# Changes to a minibinder against a hexapeptide repeat protein

The target is a transferase family hexapeptide repeat protein from Microbacteriaceae.

Target sequence: MGRTIIEFEDEHGVVTRYRRHENGRGNVATSAKVDPSTLVEPTAYVESGARVGRSVVVSGGSWIDRDAVVLDHAMIGAGVHVGEGAVIGRGAEIGSFSRIGAGATIGDFARLANDSKVPDGSDVPAGRIPRMLPRARSAA

Starting binder sequence: SMNLQEKLEYADKALEGAIEDVAEEAKEEGMSYRDMLFNIQFKLIDKVKAKGIEYTPEVFNYMMSLIAKVRDVLLALQQ

Modelled complex:
């Protein structure tokens, strides 16, 4: 039942309240901003201050940590930790079980394989912009 | 390779290990219940990954159902 609000007290005595996100019933901190079109699966968490844009997928078991930013159309795989203050670029695809370090920046359309580890504060460059075959594949 | 039953049994075993590891860490250093949940979940994921178990929705959903039960216990203890 997705109407239950849960509360956790962190190591500093700060209480975070979570509510169920309508699309997918995932756990979203009351101070987080998650666009209604974004899917947050039931076992995922979006922490305080995080911002998640339009048409993102946050798959189960993933934690979008405090103040992280996930830009439009990003795809977050299962069991991913997006570290505090990290930025996930537009349309980026983060493979399942990856760990994105605090303050790291993942470029637009970057594609990280499953189990990727991105160090704190590092920059992963932008990837190729996906071009659908109907929208003119750039090479074929 | 492992069949579905073997994978789920391993997940049970891996969860027990993750809980034991985190309980020991919490005992030595103190740890909020939120951090216990986080650490148990990601240790479980790491243990299953280290075993080479193929991740299907069925296996992963089972793992997350186990974590949901852990969460409920931790919330009860926090109160």
């Amino acid at each position: 039942m997705g109407r239950t609000i849960i509360e956790f007290e962190d190591e500093h005595g700060v209480v975070t309240r979570y509510r169920r996100h309508e699309n997918g019933r995932g756990n979203v901190a009351t101070s987080a901003k998650v666009d209604p079109s974004t899917l947050v699966e039931p076992t995922a968490y979006v922490e305080s201050g995080a911002r998640v844009g339009r048409s993102v997928v946050v798959s189960g078991g993933s934690w979008i940590d405090r103040d992280a930013v996930v830009l439009d159309h990003a795809m977050i795989g299962a069991g991913v930790h997006v570290g505090e203050g990290a930025v996930i670029g537009r349309g980026a695809e983060i493979g399942s079980f990856s760990r994105i370090g605090a303050g790291a920046t993942i470029g637009d359309f970057a594609r990280l394989a499953n189990d990727s580890k991105v160090p704190d504060g590092s920059d992963v460059p932008a990837g190729r912009i996906p071009r659908m075959l109907p929208r003119a594949r750039s090479a074929a | 390779s492992m069949n579905l039953q073997e994978k789920l049994e391993y997940a049970d075993k891996a969860l027990e290990g993750a809980i034991e590891d985190v309980a020991e860490e919490a005992k030595e250093e103190g740890m909020s219940y939120r951090d216990m949940l986080f650490n148990i979940q990601f240790k479980l994921i790491d243990k299953v990954k280290a075993k080479g178990i193929e991740y299907t929705p069925e296996v992963f959903n089972y793992m997350m159902s186990l974590i949901a039960k852990v969460r409920d216990v931790l919330l009860a203890l926090q109160q």

All structures and effects here are computed predictions, judged at the binding interface rather than measured.

## Phenylalanine 60 to leucine

What happens when phenylalanine 60, in the binder's third helix, becomes leucine?

Predicted affinity decreases sharply. Phe60 lies against the target's Gly60, Gly61, Ala78 and Phe97, whereas leucine reaches only Phe97. A broad ring probably covers the exposed backbone around these small residues better. The starting design remains the baseline, the best design so far, on which each step builds.

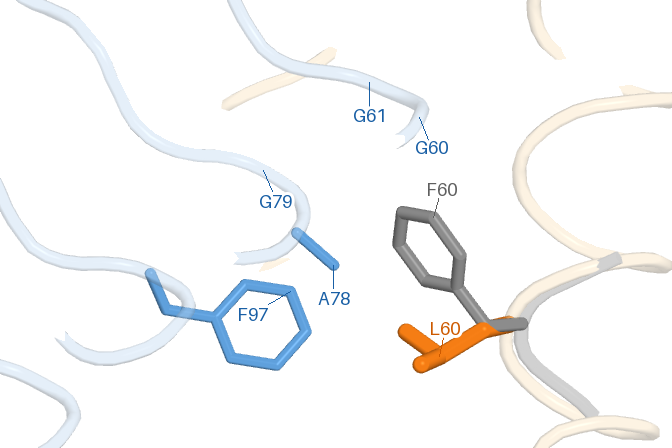
Phenylalanine 60 (gray) to leucine (orange), with target Gly60, Gly61, Ala78, Gly79 and Phe97 in blue. Each close-up shows one of several predicted models, with close polar atoms joined by dashes; the description keeps to bonds found in a majority of the models.

## Alanine 68 to valine

Further along that helix, how does changing alanine 68 to valine affect the design?

Predicted affinity increases greatly, and Val68 joins the baseline. Alanine has no consistent target contact, while valine grazes the target's Thr43, and binder Phe60 gains contact with target Gly79. The branched side chain may help seat the helix, though such small differences hardly explain so large an effect.

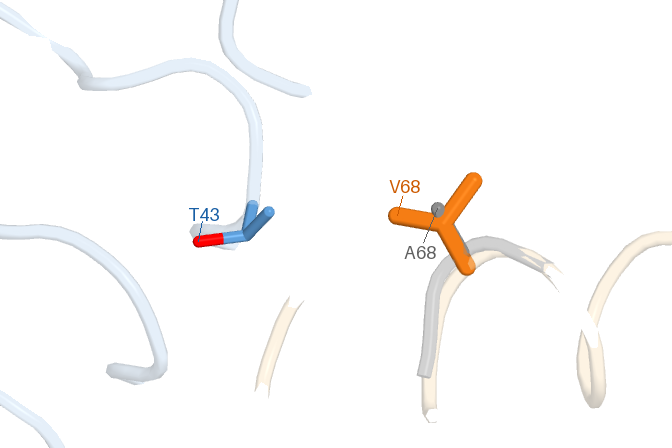
Alanine 68 to valine, beside target Thr43.

## Phenylalanine 42 to glycine

What follows from changing phenylalanine 42, in the binder's second helix, to glycine?

This is predicted to be very harmful. Phe42 nestles among the target's Trp63, Gly79, Val80, His81 and Arg99, and the glycine variant cannot be placed reliably on the target. Losing the ring presumably empties this site, and glycine may also loosen the helix.

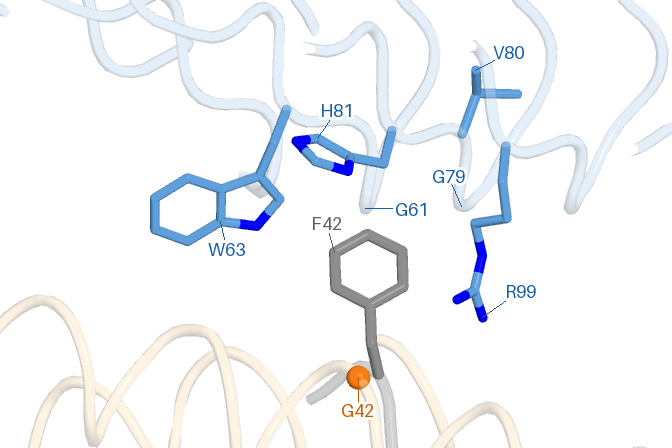
Phenylalanine 42 to glycine, laid onto the baseline's pose, with target Trp63, Gly79, Val80, His81 and Arg99.

## Phenylalanine 42 to tyrosine

And if the binder's phenylalanine 42 becomes tyrosine?

Predicted affinity is about the same, so Phe42 stays. Tyrosine keeps the ring's contacts and adds hydrogen bonds to the backbone of target Gly61 and Val80, while binder Phe60 loses target Gly79. The ring seems to be what matters; the new bonds may only repay the cost of taking a hydroxyl out of water.

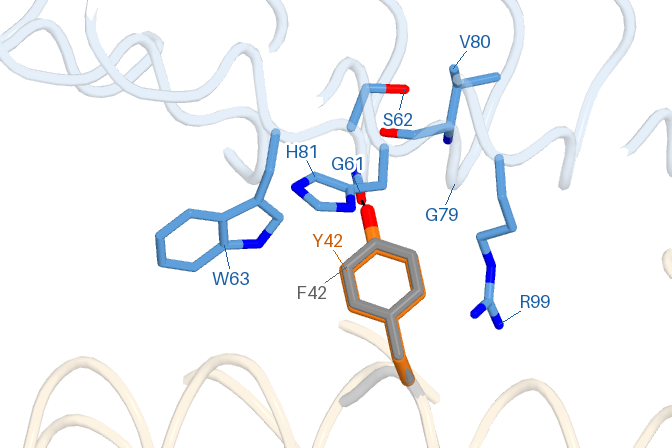
Phenylalanine 42 to tyrosine, among target Gly61, Trp63, Val80, His81 and Arg99.

## Methionine 64 to tyrosine

How does the binder fare with methionine 64, in its third helix, changed to tyrosine?

There is a large decrease in predicted affinity. Both residues touch target Thr43, but the neighbors rearrange: binder Phe60 loses target Gly79 and Phe97, while binder Ile45 and Lys49 pick up Phe97. The rigid ring may crowd packing that flexible methionine accommodates.

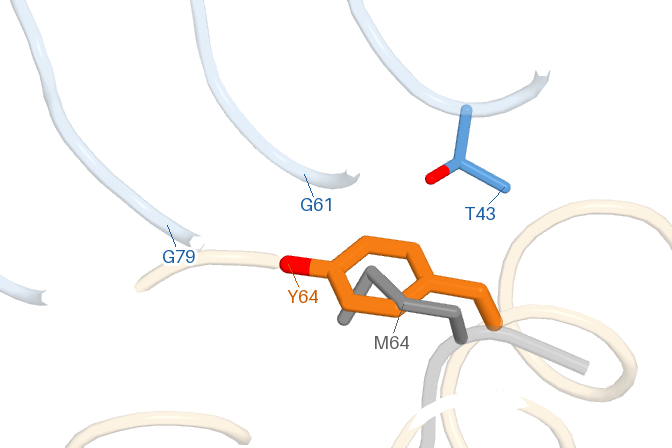
Methionine 64 to tyrosine, with target Thr43, Gly61 and Gly79.

## Arginine 71 to methionine

What is the effect of changing arginine 71, also in the third helix, to methionine?

Predicted affinity decreases. Arg71 rests on target Ile6, close to the like charge of target Arg20. Methionine keeps the Ile6 contact and removes the apparent repulsion, so the contacts do not explain the loss.

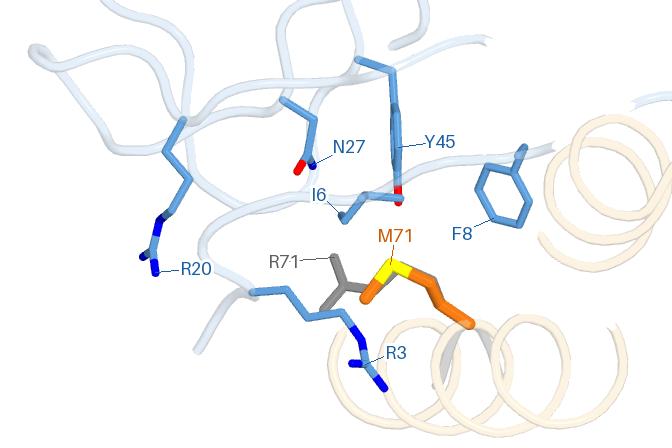
Arginine 71 to methionine, near target Ile6, Phe8, Arg20 and Tyr45.

## Serine 32 to arginine

Serine 32 sits in a binder loop. What does changing it to arginine do?

The change is predicted to be harmful. Serine touches target Asp10; arginine also reaches Glu9 and Glu11 but forms no salt bridge with this acidic stretch. Confining a long side chain here may cost more than the extra contact returns.

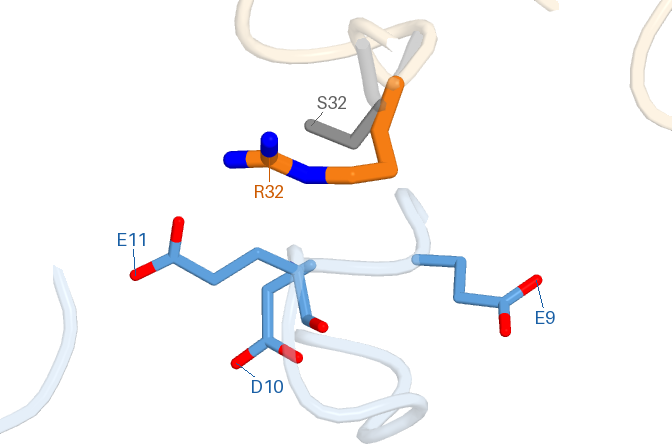
Serine 32 to arginine, beside target Glu9, Asp10 and Glu11.

## Glutamine 41 to serine

In the binder's second helix, what comes of changing glutamine 41 to serine?

Predicted affinity decreases at this step. In the baseline, Gln41 hydrogen bonds to the target's Gly61 backbone and to Trp63. Serine, probably too short to reach, makes no lasting contact. Binder Lys49 and Phe60 also lose their packing against target Asp115 and Gly79, respectively.

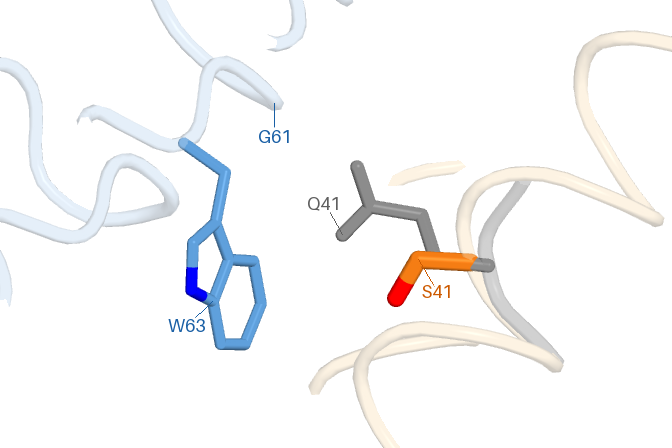
Glutamine 41 to serine, with target Gly61 and Trp63.

## Serine 32 to tyrosine

Back in the binder loop, how does serine 32 to tyrosine turn out?

It decreases predicted affinity. Like arginine, tyrosine spreads beyond target Asp10 to Glu9 and Glu11, and binder Arg71 now touches target Phe8. Similar results from such different side chains suggest that bulk is the difficulty.

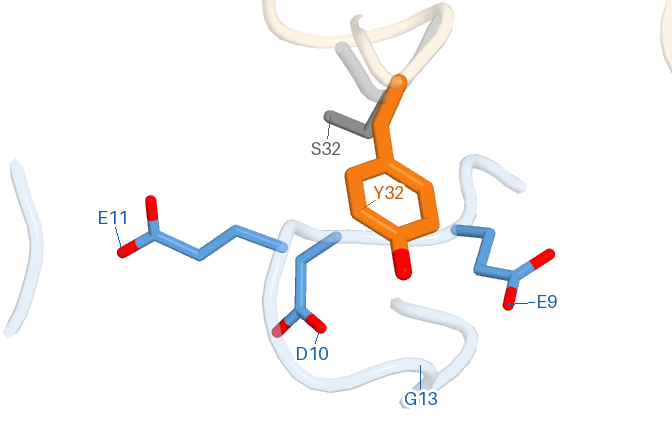
Serine 32 to tyrosine, near target Glu9, Asp10, Glu11 and Gly13.

## Glutamine 78 to tyrosine

Near the end of the binder's third helix, what if glutamine 78 becomes tyrosine?

Predicted affinity decreases steeply. Gln78 touches target Phe8 and hydrogen bonds to the backbone of Glu7 and Glu9 on that strand. Tyrosine engages only Glu9, and binder Tyr33 also loses Phe8. New contacts elsewhere do not compensate. An amide, with separate donor and acceptor groups, probably matches the strand's backbone better.

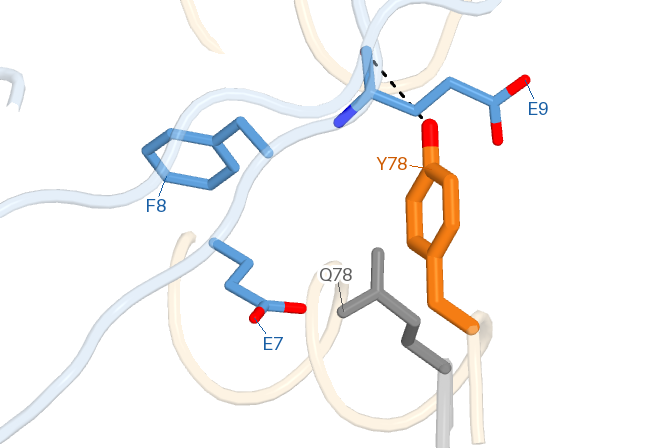
Glutamine 78 to tyrosine, along target Glu7, Phe8 and Glu9.

## Arginine 34 to isoleucine

How does the design respond when arginine 34, in its second helix, becomes isoleucine?

This step is predicted to be severely harmful. Arg34 lies against the target's Phe8 and Trp63 and forms salt bridges with Glu47 and Asp65. With isoleucine, no dependable binding arrangement emerges. A short, uncharged side chain cannot form those bridges, which likely accounts for much of the loss.

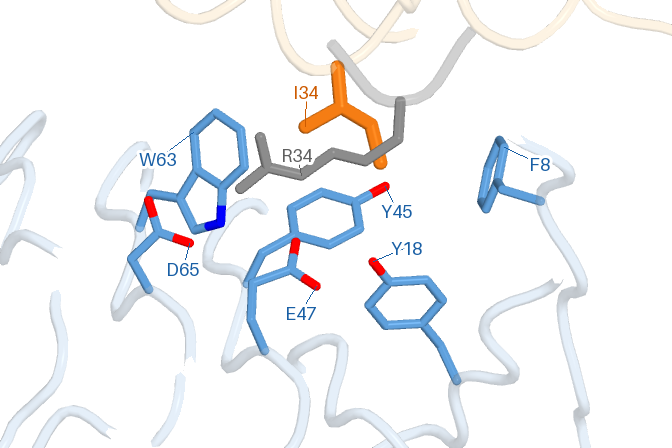
Arginine 34 to isoleucine, with target Phe8, Glu47, Trp63 and Asp65.

## Tyrosine 33 to tryptophan

Next door in the same helix, what does tyrosine 33 to tryptophan bring?

Predicted affinity decreases greatly. Tyr33 leans on target Phe8, while the tryptophan variant's placement on the target is uncertain. The larger ring system may not fit, though there are no reliable contacts to confirm that.

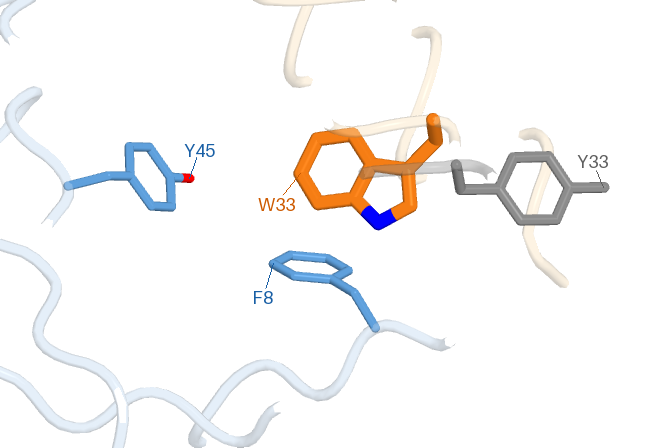
Tyrosine 33 to tryptophan, near target Phe8 and Tyr45.

## Valine 68 to arginine

What happens if the baseline's valine 68 is changed to arginine?

Predicted affinity decreases, and Val68 is retained. Arginine makes fuller contact with target Thr43, but binder Phe60 loses the contact with target Gly79 that arrived with valine. Taken with the alanine result, this suggests a preference for modest, nonpolar bulk.

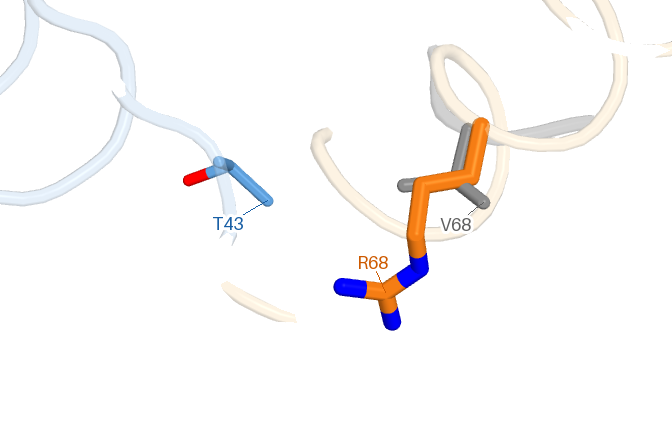
Valine 68 to arginine, beside target Thr43.

## Leucine 75 to alanine

In the binder's third helix, how does leucine 75 to alanine compare with the baseline?

It is predicted to be harmful. Leucine spans the target's Ile6 and Phe8, whereas alanine touches only Phe8. Binder Arg71 gains Phe8, and binder Phe60 loses target Gly79. A methyl group probably covers too little of this hydrophobic strand surface.

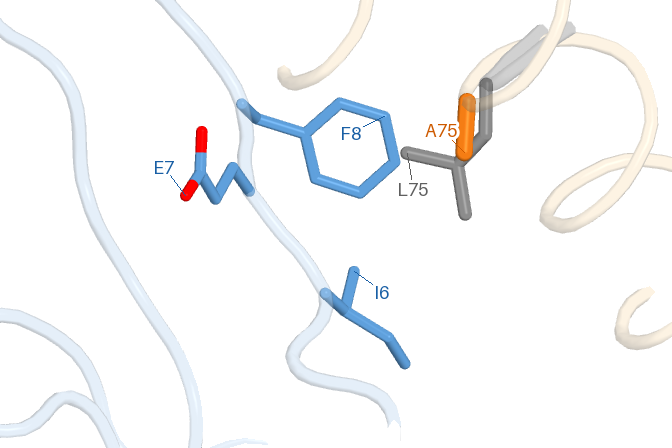
Leucine 75 to alanine, with target Ile6, Glu7 and Phe8.

## Arginine 71 to phenylalanine

What results when the binder's arginine 71 becomes phenylalanine?

A large decrease in predicted affinity follows. The ring keeps target Ile6, adds Phe8 and removes the charge near Arg20, while binder Ile45 gains target Phe97. These seemingly favorable contacts leave the result unexplained. Since methionine also loses ground, the site may prefer a polar tip.

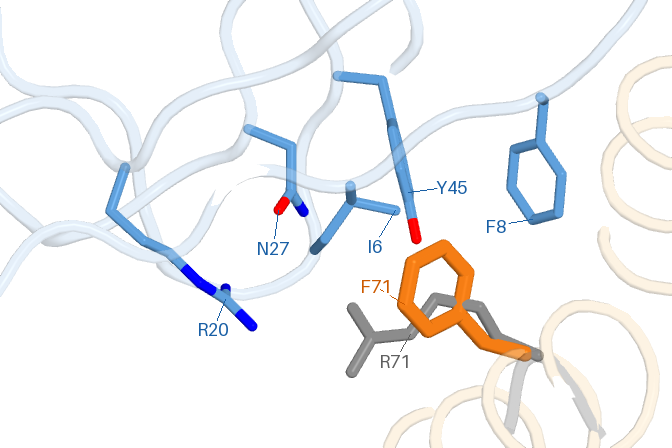
Arginine 71 to phenylalanine, among target Ile6, Phe8, Arg20, Asn27 and Tyr45.

## Serine 32 to alanine

What about changing serine 32, in the binder loop, to alanine?

The change is predicted to be harmless but brings no clear gain, so Ser32 stays. Alanine touches target Asp10 just as serine does. The hydroxyl appears dispensable, consistent with small size being the main requirement.

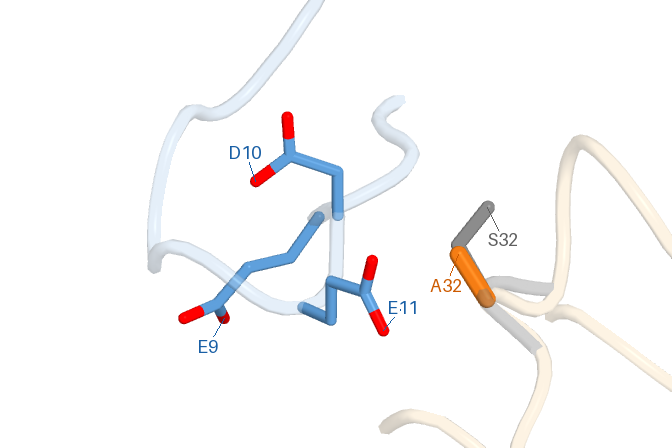
Serine 32 to alanine, beside target Glu9, Asp10 and Glu11.

## Tyrosine 55 to isoleucine

In the loop between the binder's second and third helices, what does tyrosine 55 to isoleucine do?

This is predicted to be helpful, and Ile55 enters the baseline. Both residues contact target Phe97. Binder Lys49 shifts its packing from target Asp115 to Phe97 while keeping its salt bridge to Asp115. The more compact isoleucine may let these side chains settle around the target's ring.

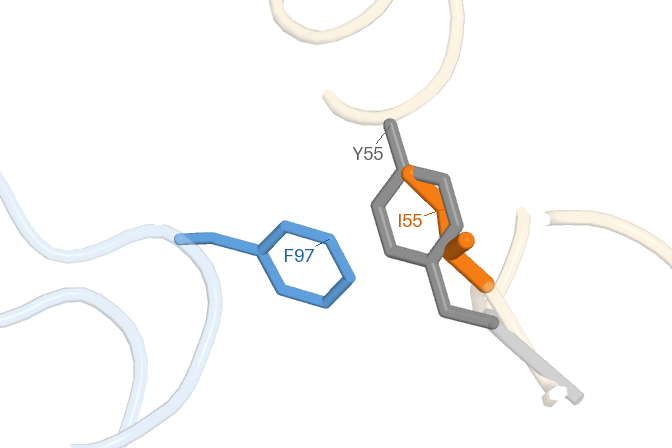
Tyrosine 55 to isoleucine, next to target Phe97.

## Phenylalanine 38 to tyrosine

How does changing phenylalanine 38, in the binder's second helix, to tyrosine play out?

Predicted affinity decreases. Either ring lies against the target's Trp63 and His81, and tyrosine adds a hydrogen bond to His81. However, binder Arg34 now sits near the like charge of target Arg66. That repulsion, or the cost of partly burying the hydroxyl, may outweigh the bond.

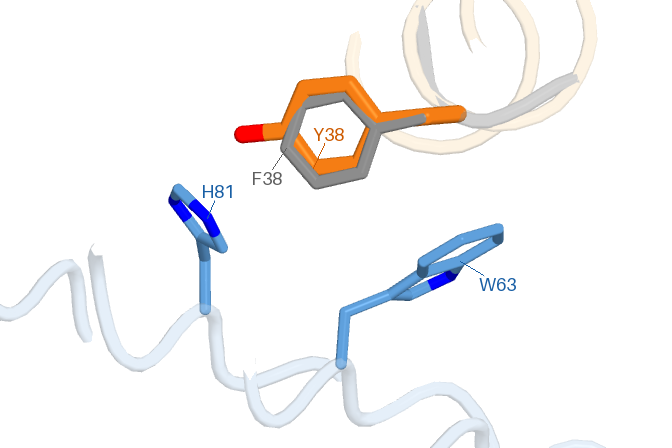
Phenylalanine 38 to tyrosine, with target Trp63 and His81.

## Phenylalanine 38 to threonine

And what if the binder's phenylalanine 38 becomes threonine?

This too is predicted to be harmful. Threonine only brushes target Trp63 and loses His81, probably because it is too small to replace the ring. Binder Arg34 gains packing against target Glu47, and binder Arg71 a hydrogen bond to target Tyr45, without making up the difference.

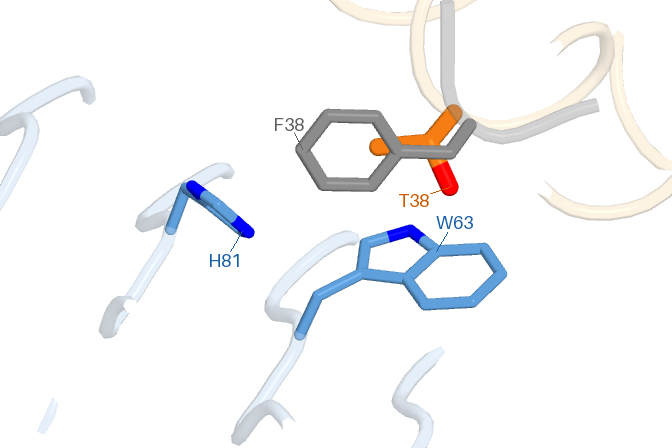
Phenylalanine 38 to threonine, with target Trp63 and His81.

## What this target wants from a binder

The best design overall carries alanine 68 to valine and tyrosine 55 to isoleucine. Its predicted affinity is far higher than the starting design's, and its interface is modelled with confidence.

Final binder sequence: SMNLQEKLEYADKALEGAIEDVAEEAKEEGMSYRDMLFNIQFKLIDKVKAKGIEITPEVFNYMMSLIVKVRDVLLALQQ

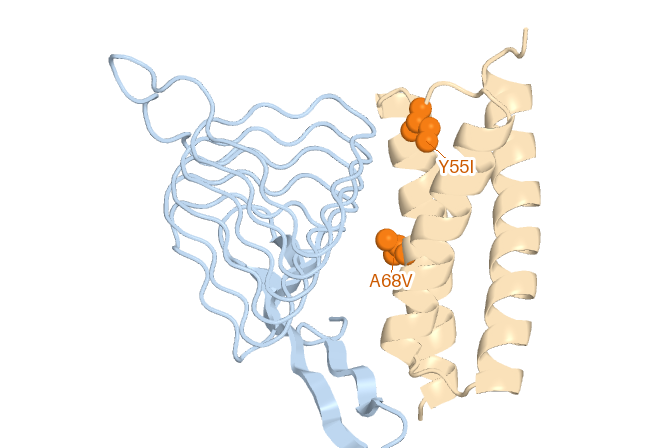
The final complex, with the target pale blue, the binder pale orange and the changed side chains Ile55 and Val68 as orange spheres.

The predictions favor an aromatic center on the binder: Phe38 against target Trp63 and His81, phenylalanine or tyrosine at position 42 beside it, and Phe60 over the target's glycine-rich loops. Around these, they favor binder Tyr33 and Leu75 on target Phe8, flexible Met64 and compact Val68 near target Thr43, and Ile55 on target Phe97.

The favored polar residues are those long enough to reach their partners. Binder Arg34 bridges to target Glu47 and Asp65, while binder Gln41 and Gln78 hydrogen bond to the target's backbone. Arginine is preferred at binder position 71 despite a nearby like charge, and serine or alanine suits position 32.

The predictions argue against shrinking binder positions 38, 41, 42, 60 and 75, placing bulkier residues at 32, 33, 64 and 78, and making 34 or 71 nonpolar. They also disfavor tyrosine at 38 and arginine at 68. On this target, an added contact or hydrogen bond does not by itself mean higher predicted affinity.